# A nanobody against a putative pre-16S rRNA nuclease

Let us begin with a phenylalanine. It sits in a loop just past the end of a helix, an aromatic ring flanked by asparagine and acidic residues. It belongs to our target, a putative pre-16S rRNA nuclease from Mycoplasmatota, possibly just one domain of that protein.

Here is the target: MKRKLAIDLGTKRCGFAISDAFSMMAFPLENFSFNENNYDAVILKIQKILAEYSIDTFILGYPTKISGEKIAMTLNVEKFKQKLEENFDIPVVYVNENETTKKATEILINANLSRKKRKNLKDKLAAQLILEKYINRGK

And here is the starting nanobody: EVQLVESGGGLVQPGGSLRLSCAASGGTSNKKLMGWFRQAPGKEREFVAAIILTSGSTAYADSVKGRFTISADNSKNTAYLQMNSLKPEDTAVYYCAKASNGLGTDWGQGTLVTVSS

Backbone model:
């Protein structure tokens, strides 16, 4: 059990990324759409992911202002961490995600992809950037 | 550590029904998620259904939607899988899981379901 699962949580969409078995590289995994604020749907999606992969850590994006001040989405993420802990015996680690969504958007625009392809890739690319930040933080 | 004991398997004709039970015991886990998996001969173990005990929210594999229903009785620490309109491709060993993040020791022995004429 050595893979990490990164989660970029939104109110209607969630991006997932997964590490290799040695936690050295990050890969985009999946985008998931759900009814606004129905975070039980996200928990159930994670259960399906756990059926396919051995995960030992959840890496949860932690959105704040650059100042560190909490925003409404910060509070939603904090509640979601509680849901993860209620449903799984897997540690949850926050990674500050300031500007990762913006960076993902810039990468996809520079790749000259259609609007549909950019939207399809953005969430899981942002999750990949979060996971890369985690992998590199101890180095 | 939670111990899980599956029961209710057997031989049934196509179109028939079975109700599987999973009793949880011996643990102090307060995790809210329970689920069912199955493994057919020569195939990988696959997800069947899950339930969040506190909300009753459920998810199903596409192959069983509309035919299978997961439920739970928290007072008995028991989850159930009602299997209707059974098909030969539902033949498998069915495993219960609670807060599982892997295979092996987090599973019971399983209960065999055989759907055959």
């Amino acid at each position: 059990m050595k893979r990490k699962l990164a989660i970029d949580l939104g109110t209607k969409r969630c991006g997932f990324a997964i590490s290799d078995a040695f936690s050295m590289m990050a890969f985009p995994l999946e985008n998931f759409s759900f009814n606004e604020n129905n975070y039980d749907a996200v928990i159930l999606k994670i259960q399906k992911i756990l059926a396919e992969y051995s995960i030992d850590t959840f890496i949860l994006g932690y959105p704040t202002k650059i100042s560190g001040e909490k925003i409404a989405m910060t509070l939603n993420v904090e509640k979601f961490k509680q849901k993860l802990e209620e449903n799984f015996d897997i540690p949850v680690v926050y990674v500050n995600e300031n500007e990762t969504t913006k960076k993902a958007t810039e990468i996809l625009i520079n790749a000259n992809l259609s609007r549909k392809k950019r939207k399809n890739l953005k969430d899981k690319l942002a999750a990949q950037l979060i996971l890369e930040k985690y992998i590199n933080r101890g180095k | 550590e939670v111990q899980l004991v599956e029961s209710g398997g057997g031989l049934v004709q196509p179109g028939g029904s079975l109700r599987l039970s999973c009793a949880a015991s011996g643990g102090t886990s307060n995790k809210k998620l329970m689920g069912w998996f199955r493994q057919a001969p020569g195939k990988e173990r696959e997800f069947v259904a899950a339930i969040i005990l506190t909300s009753g929210s459920t998810a199903y594999a596409d192959s069983v939607k509309g035919r299978f229903t997961i439920s739970a009785d928290n007072s008995k620490n028991t989850a159930y899988l009602q299997m209707n309109s059974l098909k030969p491709e539902d033949t498998a060993v069915y495993y219960c899981a609670k807060a599982s993040n892997g295979l092996g020791t987090d599973w019971g022995q399983g209960t065999l379901v055989t759907v055959s004429s």

Every structure and every claim about binding here was predicted by computation, not measured. Numbering runs sequentially along each chain, with no antibody scheme.

That phenylalanine is the target's F88. In the starting model, the nanobody's CDR1 lay against it and its neighbours, while CDR2 and the framework covered the helix running through D40, L44 and Q47. CDR3 reached I90. A script chose the edits, and each candidate was compared with the best design so far. Edited positions are always the binder's, and the partners I name for them are the target's.

## The loops around E86, F88 and D40

We start in CDR1, with K to D at position 32. The lysine had shared a backbone hydrogen bond with the target's E86. What this edit produced was far weaker predicted binding. No reliable pose emerged, though we can suspect repulsion between the new carboxylate and E86.

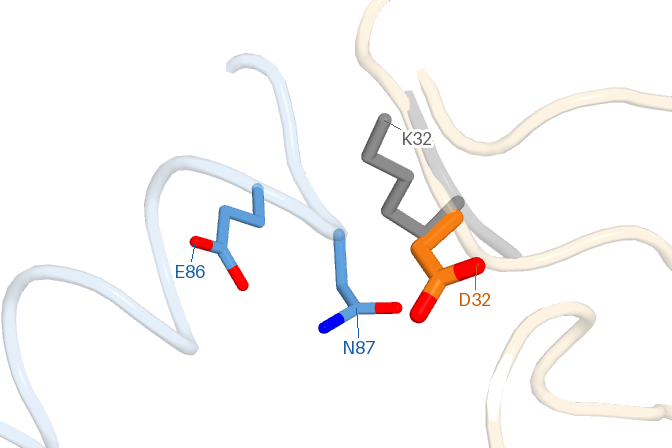
K to D at position 32 near target E86 and N87, with the old side chain gray, the new one orange and target residues blue. Throughout, dashed lines are the polar contacts of just the one model drawn; only those that persist from model to model count as bonds in the text.

Next came G to S at position 102, where the CDR3 glycine had made no consistent contact. Predicted affinity went up, and this became the best design so far. The serine made no consistent contact either, and the binder's K31 lost its salt bridge to target D89, so the contacts don't explain the gain.

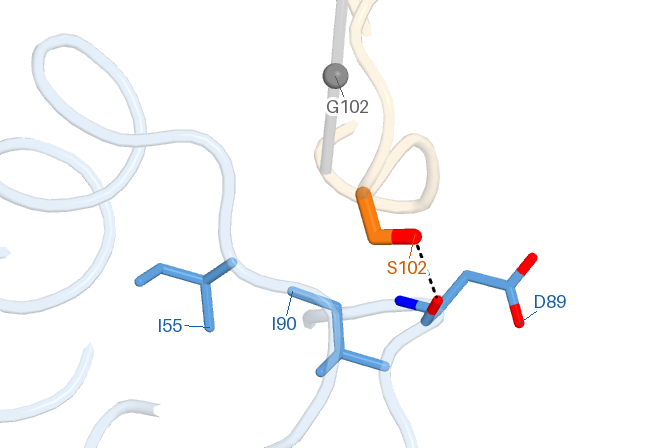
G to S at position 102 near target I55, D89 and I90, with the old binder laid onto the new pose.

In CDR2, I to Q at position 52 replaced a side chain that rested on D40, I43 and L44. Under this edit, modelled binding was far worse, and the complex could not be placed with confidence. A polar amide is probably a poor cover for the greasy patch formed by I43 and L44.

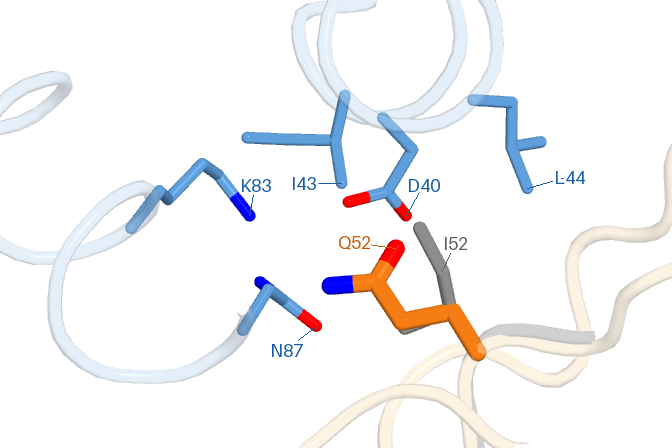
I to Q at position 52, laid onto the earlier design's pose, near target D40, I43 and L44.

Then came K to L at position 32. By now the lysine lay against E86 and formed a salt bridge with it, besides the backbone bond. The result was weaker predicted binding, so the lysine stayed. Leucine kept the backbone bond and the packing but lost the salt bridge, and it presumably offered the exposed acid nothing polar in return.

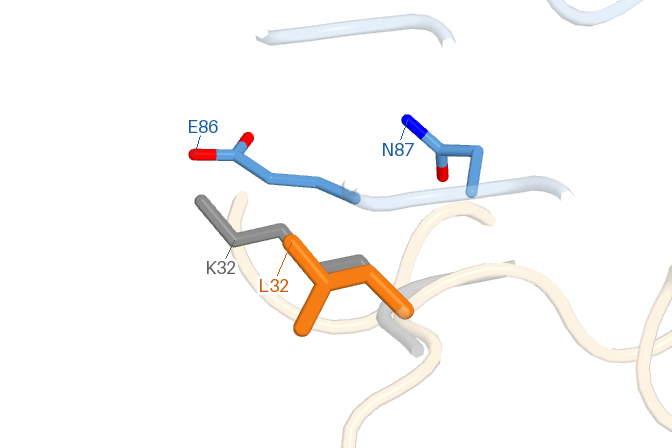
K to L at position 32, beside target E86 and N87.

## CDR3 and CDR1 between Q47 and F88

Consider A to Y at position 99, where the CDR3 alanine touched F88. Computed affinity fell, and the edit was dropped. Tyrosine reached both L50 and F88, and the binder's N101 picked up target D89. However, the backbone bonds from binder K32 to target E86 and from binder Y60 to target K48 disappeared. The ring may have pushed the two surfaces out of register.

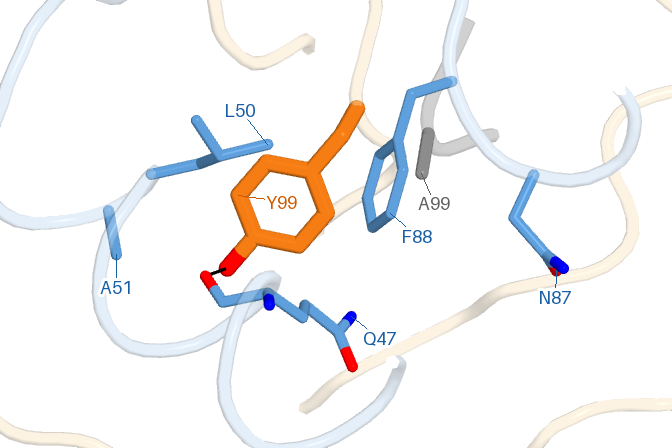
A to Y at position 99, among target Q47, L50 and F88.

The next candidate combined K to Q at position 32, A to G at position 99 and S to A at position 100. The lysine had its bonds to E86, the alanine touched F88, and the serine had no regular partner. Under these edits, predicted binding was better, and all three were carried forward.

Q32 kept the backbone bond without the salt bridge, G99 only grazed Q47, N87 and F88, and the backbone of A100 bonded to Q47. Farther along the binder, S102 gained a backbone bond with target L50, and L103 met target S54. Perhaps CDR3 could settle closer, but no single edit can take the credit.

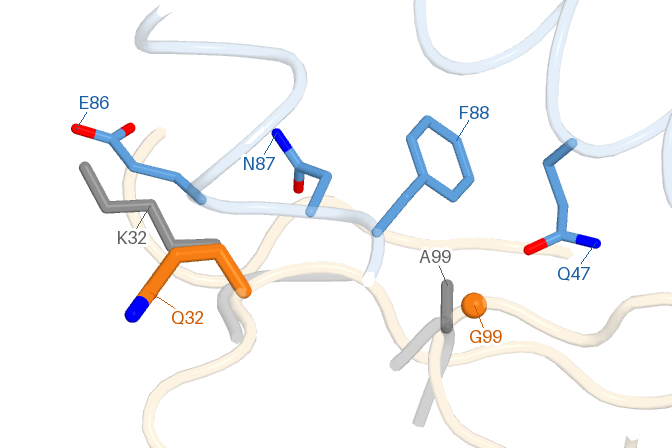
A to G at position 99 and K to Q at position 32, with target Q47, E86, N87 and F88.

Now take L to I at position 33. This CDR1 leucine lay on Q47, N87 and F88, with its backbone bonded to N87. The edit produced tighter predicted binding, giving a new best design so far. Isoleucine kept those contacts and added L44, while the binder's K31 settled against target N87. Isoleucine branches right next to the backbone, which may have steadied this stretch in a suitable shape.

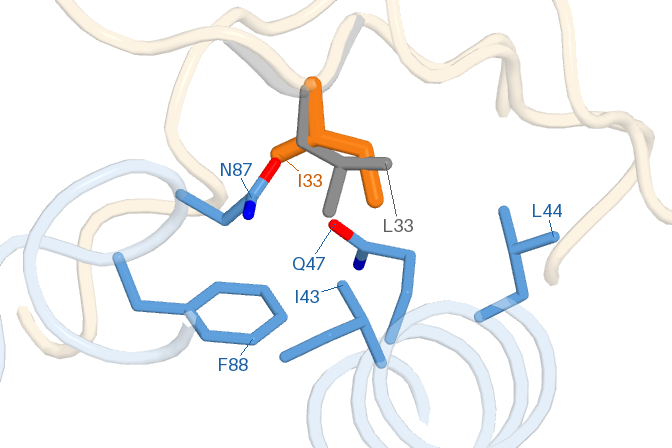
L to I at position 33, among target L44, Q47, N87 and F88.

With S to G at position 102, we revisited a serine that now hydrogen-bonded to target K2 and to the backbone of I55. Predicted affinity stayed about level, and the serine was retained. Glycine merely brushed L50, Y53, S54 and I55. Evidently the serine's bonds counted for little in this setting, despite the earlier gain.

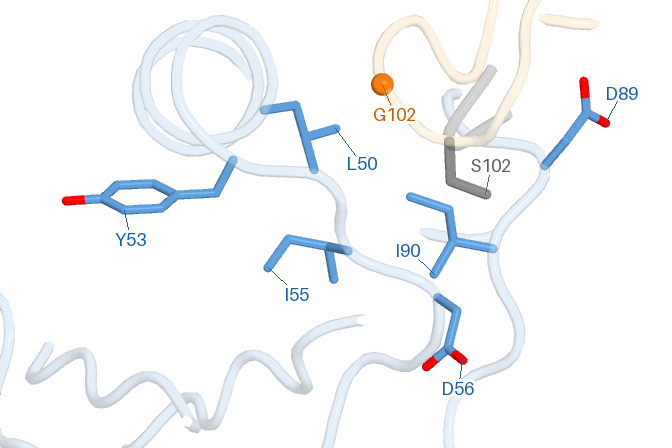
S to G at position 102, near target L50, Y53 and I55.

Back in CDR1, Q to P at position 32 replaced a residue that leaned on E86 and shared a backbone bond with it. Under this edit, modelled binding was worse, so glutamine stayed. Proline touched E86 and N87, and the binder's K31 regained its salt bridge to target D89, but the backbone bond was gone. Proline has no amide hydrogen to donate and restricts the chain, either of which could account for that.

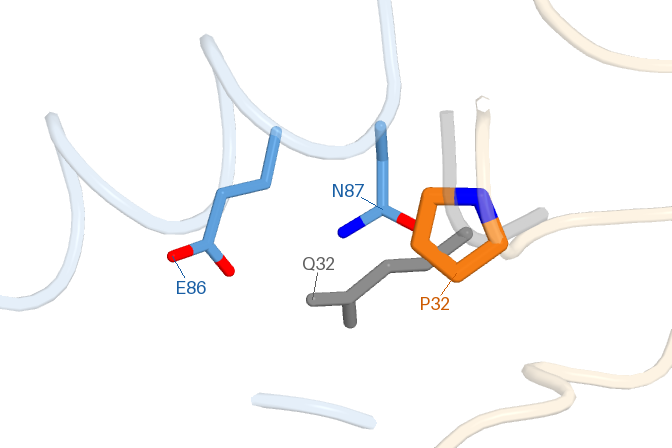
Q to P at position 32, beside target E86 and N87.

## Across the helix face and its neighbouring loops

One candidate brought together I to L at position 52, S to N at position 57, G to I at position 99 and A to L at position 100. I52 had covered D40, I43 and L44, and S57 had hydrogen-bonded to D40. G99 and A100 had only skimmed the surface around F88. What came out was far weaker predicted binding, with no trustworthy pose. Crowding by the larger CDR3 side chains is plausible, but the edits cannot be separated.

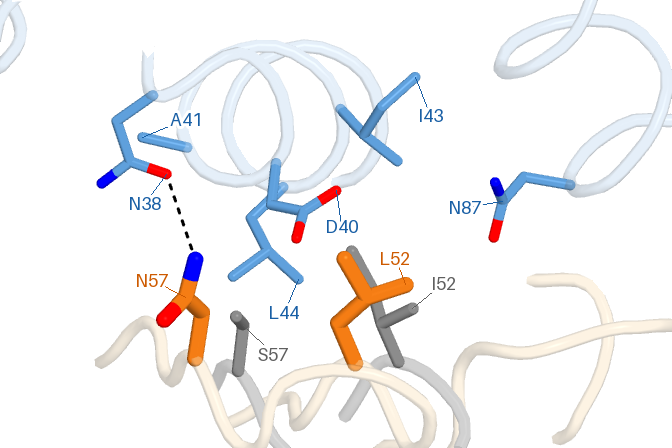
I to L at position 52 and S to N at position 57, near target D40, I43 and L44.

Another combined Q to L at position 32, G to D at position 99 and A to E at position 100. The glutamine had its hold on E86, and the two small residues lay lightly over the F88 region. Predicted affinity dropped sharply, again without a dependable pose. Leucine at 32 had already fared poorly, and the new acids may have been unwelcome near F88 and D89.

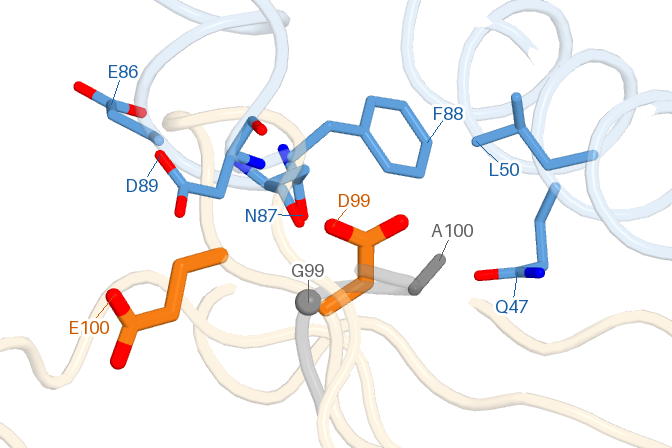
G to D at position 99 and A to E at position 100, laid onto the earlier design's pose, near target Q47, F88 and D89.

Then we had K to L at position 31, T to S at position 54, S to A at position 57 and G to N at position 104. K31 had bonded to the backbone of E85 and lain along N87, F88 and D89. S57 had bonded to D40, while T54 and G104 had no lasting contacts. Under this set, predicted binding was better, and it became the best design so far.

L31 rested on N87 and F88, and A57 touched D40 without a hydrogen bond. The binder's S54 stayed clear, N104 grazed target S54 and I55, and the backbone of binder L103 gained a bond to target S54. Leucine beside an aromatic ring makes chemical sense, though the gain belongs to the group.

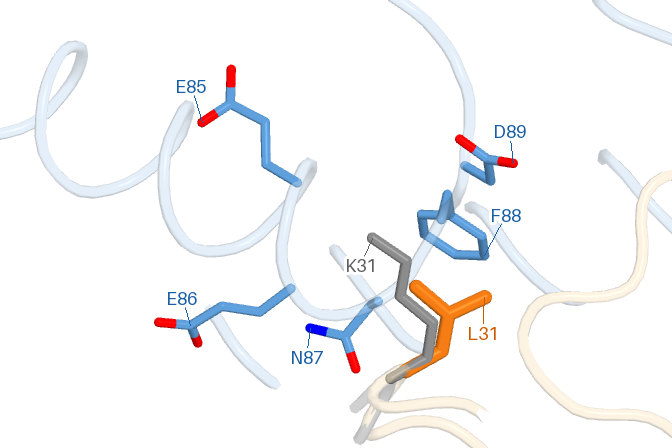
K to L at position 31, near target E85, N87, F88 and D89.

## Side chains facing D40, L44, N87 and F88

A to N at position 57 changed the alanine resting on D40. It left predicted binding essentially unaltered, and alanine stayed. Asparagine kept the contact and restored a hydrogen bond to D40. Such a bond may do little more than replace one with water.

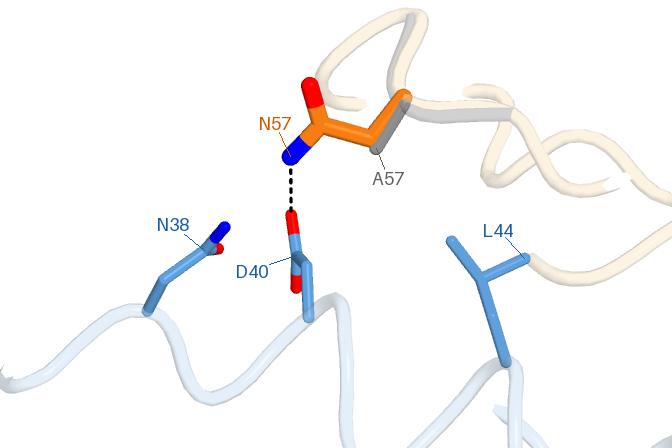
A to N at position 57, near target N38, D40 and L44.

I to V at position 33 shortened the residue spanning L44, Q47, N87 and F88. Computed affinity hardly moved, and isoleucine was kept. Valine lost L44 but held the rest, including the backbone bond to N87. This suggests that the branching the two share mattered more than reaching L44.

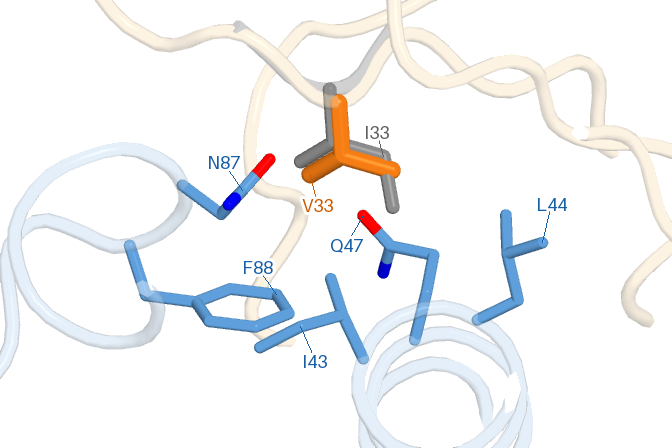
I to V at position 33, among target L44, Q47, N87 and F88.

Next were I to L at position 33, N to R at position 101 and N to R at position 104. I33 had those same contacts. N101 had lain on target S54 and I90 and bonded to the backbone of I55, and N104 had grazed the same loop as S54. Under these edits, modelled binding was far worse.

Leucine lost L44, and neither arginine found a stable partner. The binder's A100 traded its bond to target Q47 for one to D89 and met I90, while binder L31 also reached D89. Framework F37 came away from target Q47 and A51. The binder seems to have shifted off the helix, though we cannot say which edit moved it.

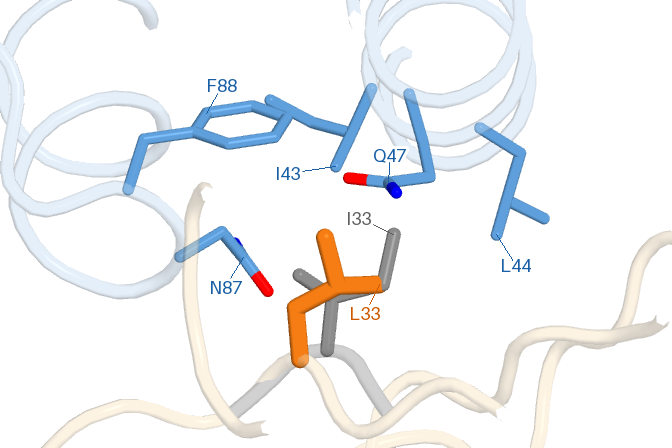
I to L at position 33, among target L44, Q47, N87 and F88.

G to T at position 99 put a side chain where glycine had just skimmed Q47, N87 and F88. It produced far weaker predicted binding and no convincing pose. I would infer that the loop now left little room here, or needed glycine's flexibility. Size alone is not the explanation, since tyrosine had cost less in an earlier design.

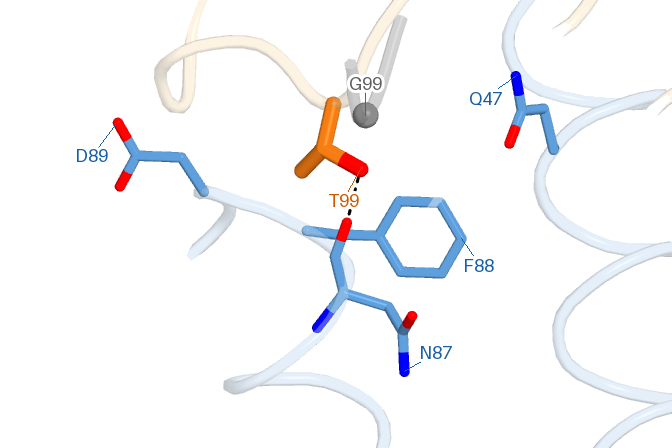
G to T at position 99, near target Q47, N87 and F88.

Another candidate carried Q to P at position 32, I to L at position 33, G to A at position 99 and N to G at position 104. Q32 and I33 had supplied backbone bonds to E86 and N87, while G99 and N104 had touched the target only lightly. Predicted affinity fell steeply.

Both backbone bonds vanished. P32 touched N87, L33 lost L44, A99 met F88 and G104 brushed K2. Binder L31 also left N87 and F88, and binder N101 lost its bond to target I55. CDR1 had apparently loosened, which fits the earlier proline result without isolating a cause.

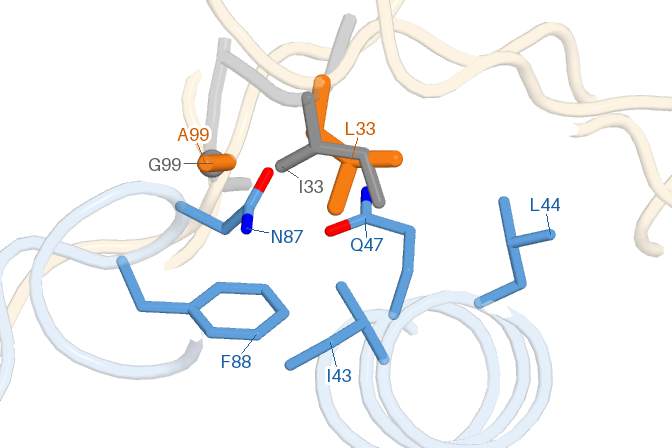
I to L at position 33 and G to A at position 99, with target L44, Q47, N87 and F88.

Take L to S at position 31, where leucine had lain on N87 and F88. Under this edit, predicted binding was far worse. Serine bonded to the backbone of N87, but the binder's Q32 and I33 lost their backbone bonds, and I33 lost target L44. A longer carbon chain here, whether leucine's or lysine's, probably helped hold CDR1 in place.

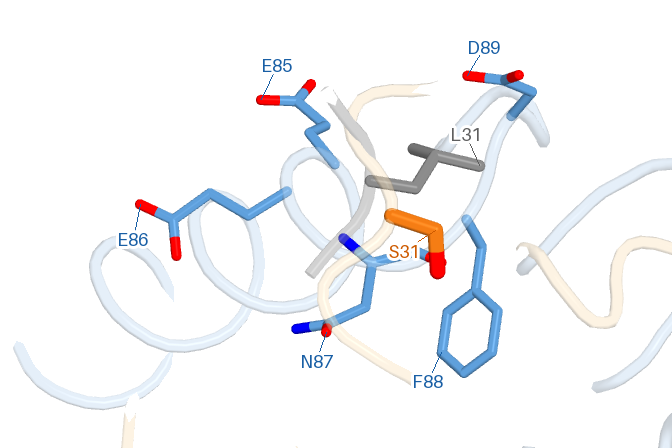
L to S at position 31, near target E86, N87 and F88.

## The interface as a whole

The best design overall was the candidate that introduced L31, S54, A57 and N104, having inherited Q32, I33, G99, A100 and S102. It was predicted to bind far better than the starting nanobody, with a confidently modelled interface.

Here is its sequence: EVQLVESGGGLVQPGGSLRLSCAASGGTSNLQIMGWFRQAPGKEREFVAAIILSSGATAYADSVKGRFTISADNSKNTAYLQMNSLKPEDTAVYYCAKGANSLNTDWGQGTLVTVSS

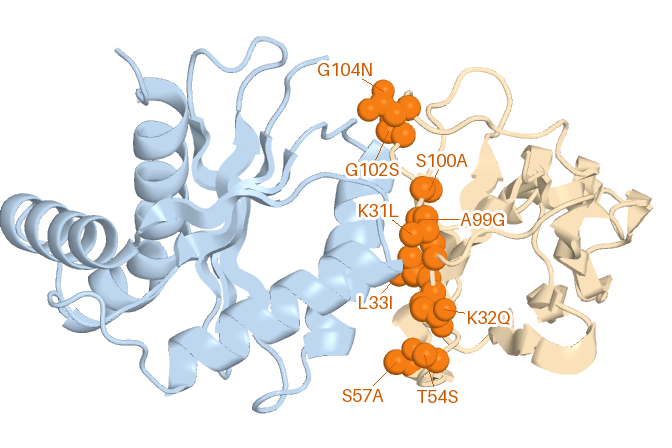
The whole final complex, with the target pale blue, the binder pale orange and side chains that differ from the start as orange spheres.

So what does this target want? The predictions favor a CDR1 whose backbone bonds to target E86 and N87. They favor leucine at binder position 31 against F88, a polar but non-acidic residue at 32, and isoleucine or valine at 33. On the helix, they favor isoleucine at binder position 52 over target I43 and L44, while position 57 needs no hydrogen bond to D40. Framework F37 and F47 also covered that helix, but were never varied.

In CDR3, the predictions favor small residues at 99 and 100, with N101 through L103 bonding to the target from L50 to I55, mostly through the binder's backbone. They argue against serine at 31, aspartate, leucine or proline at 32, glutamine at 52, and threonine or tyrosine at 99. Acids at 99 and 100 and arginines at 101 and 104 also look unfavorable, although those appeared only alongside other edits.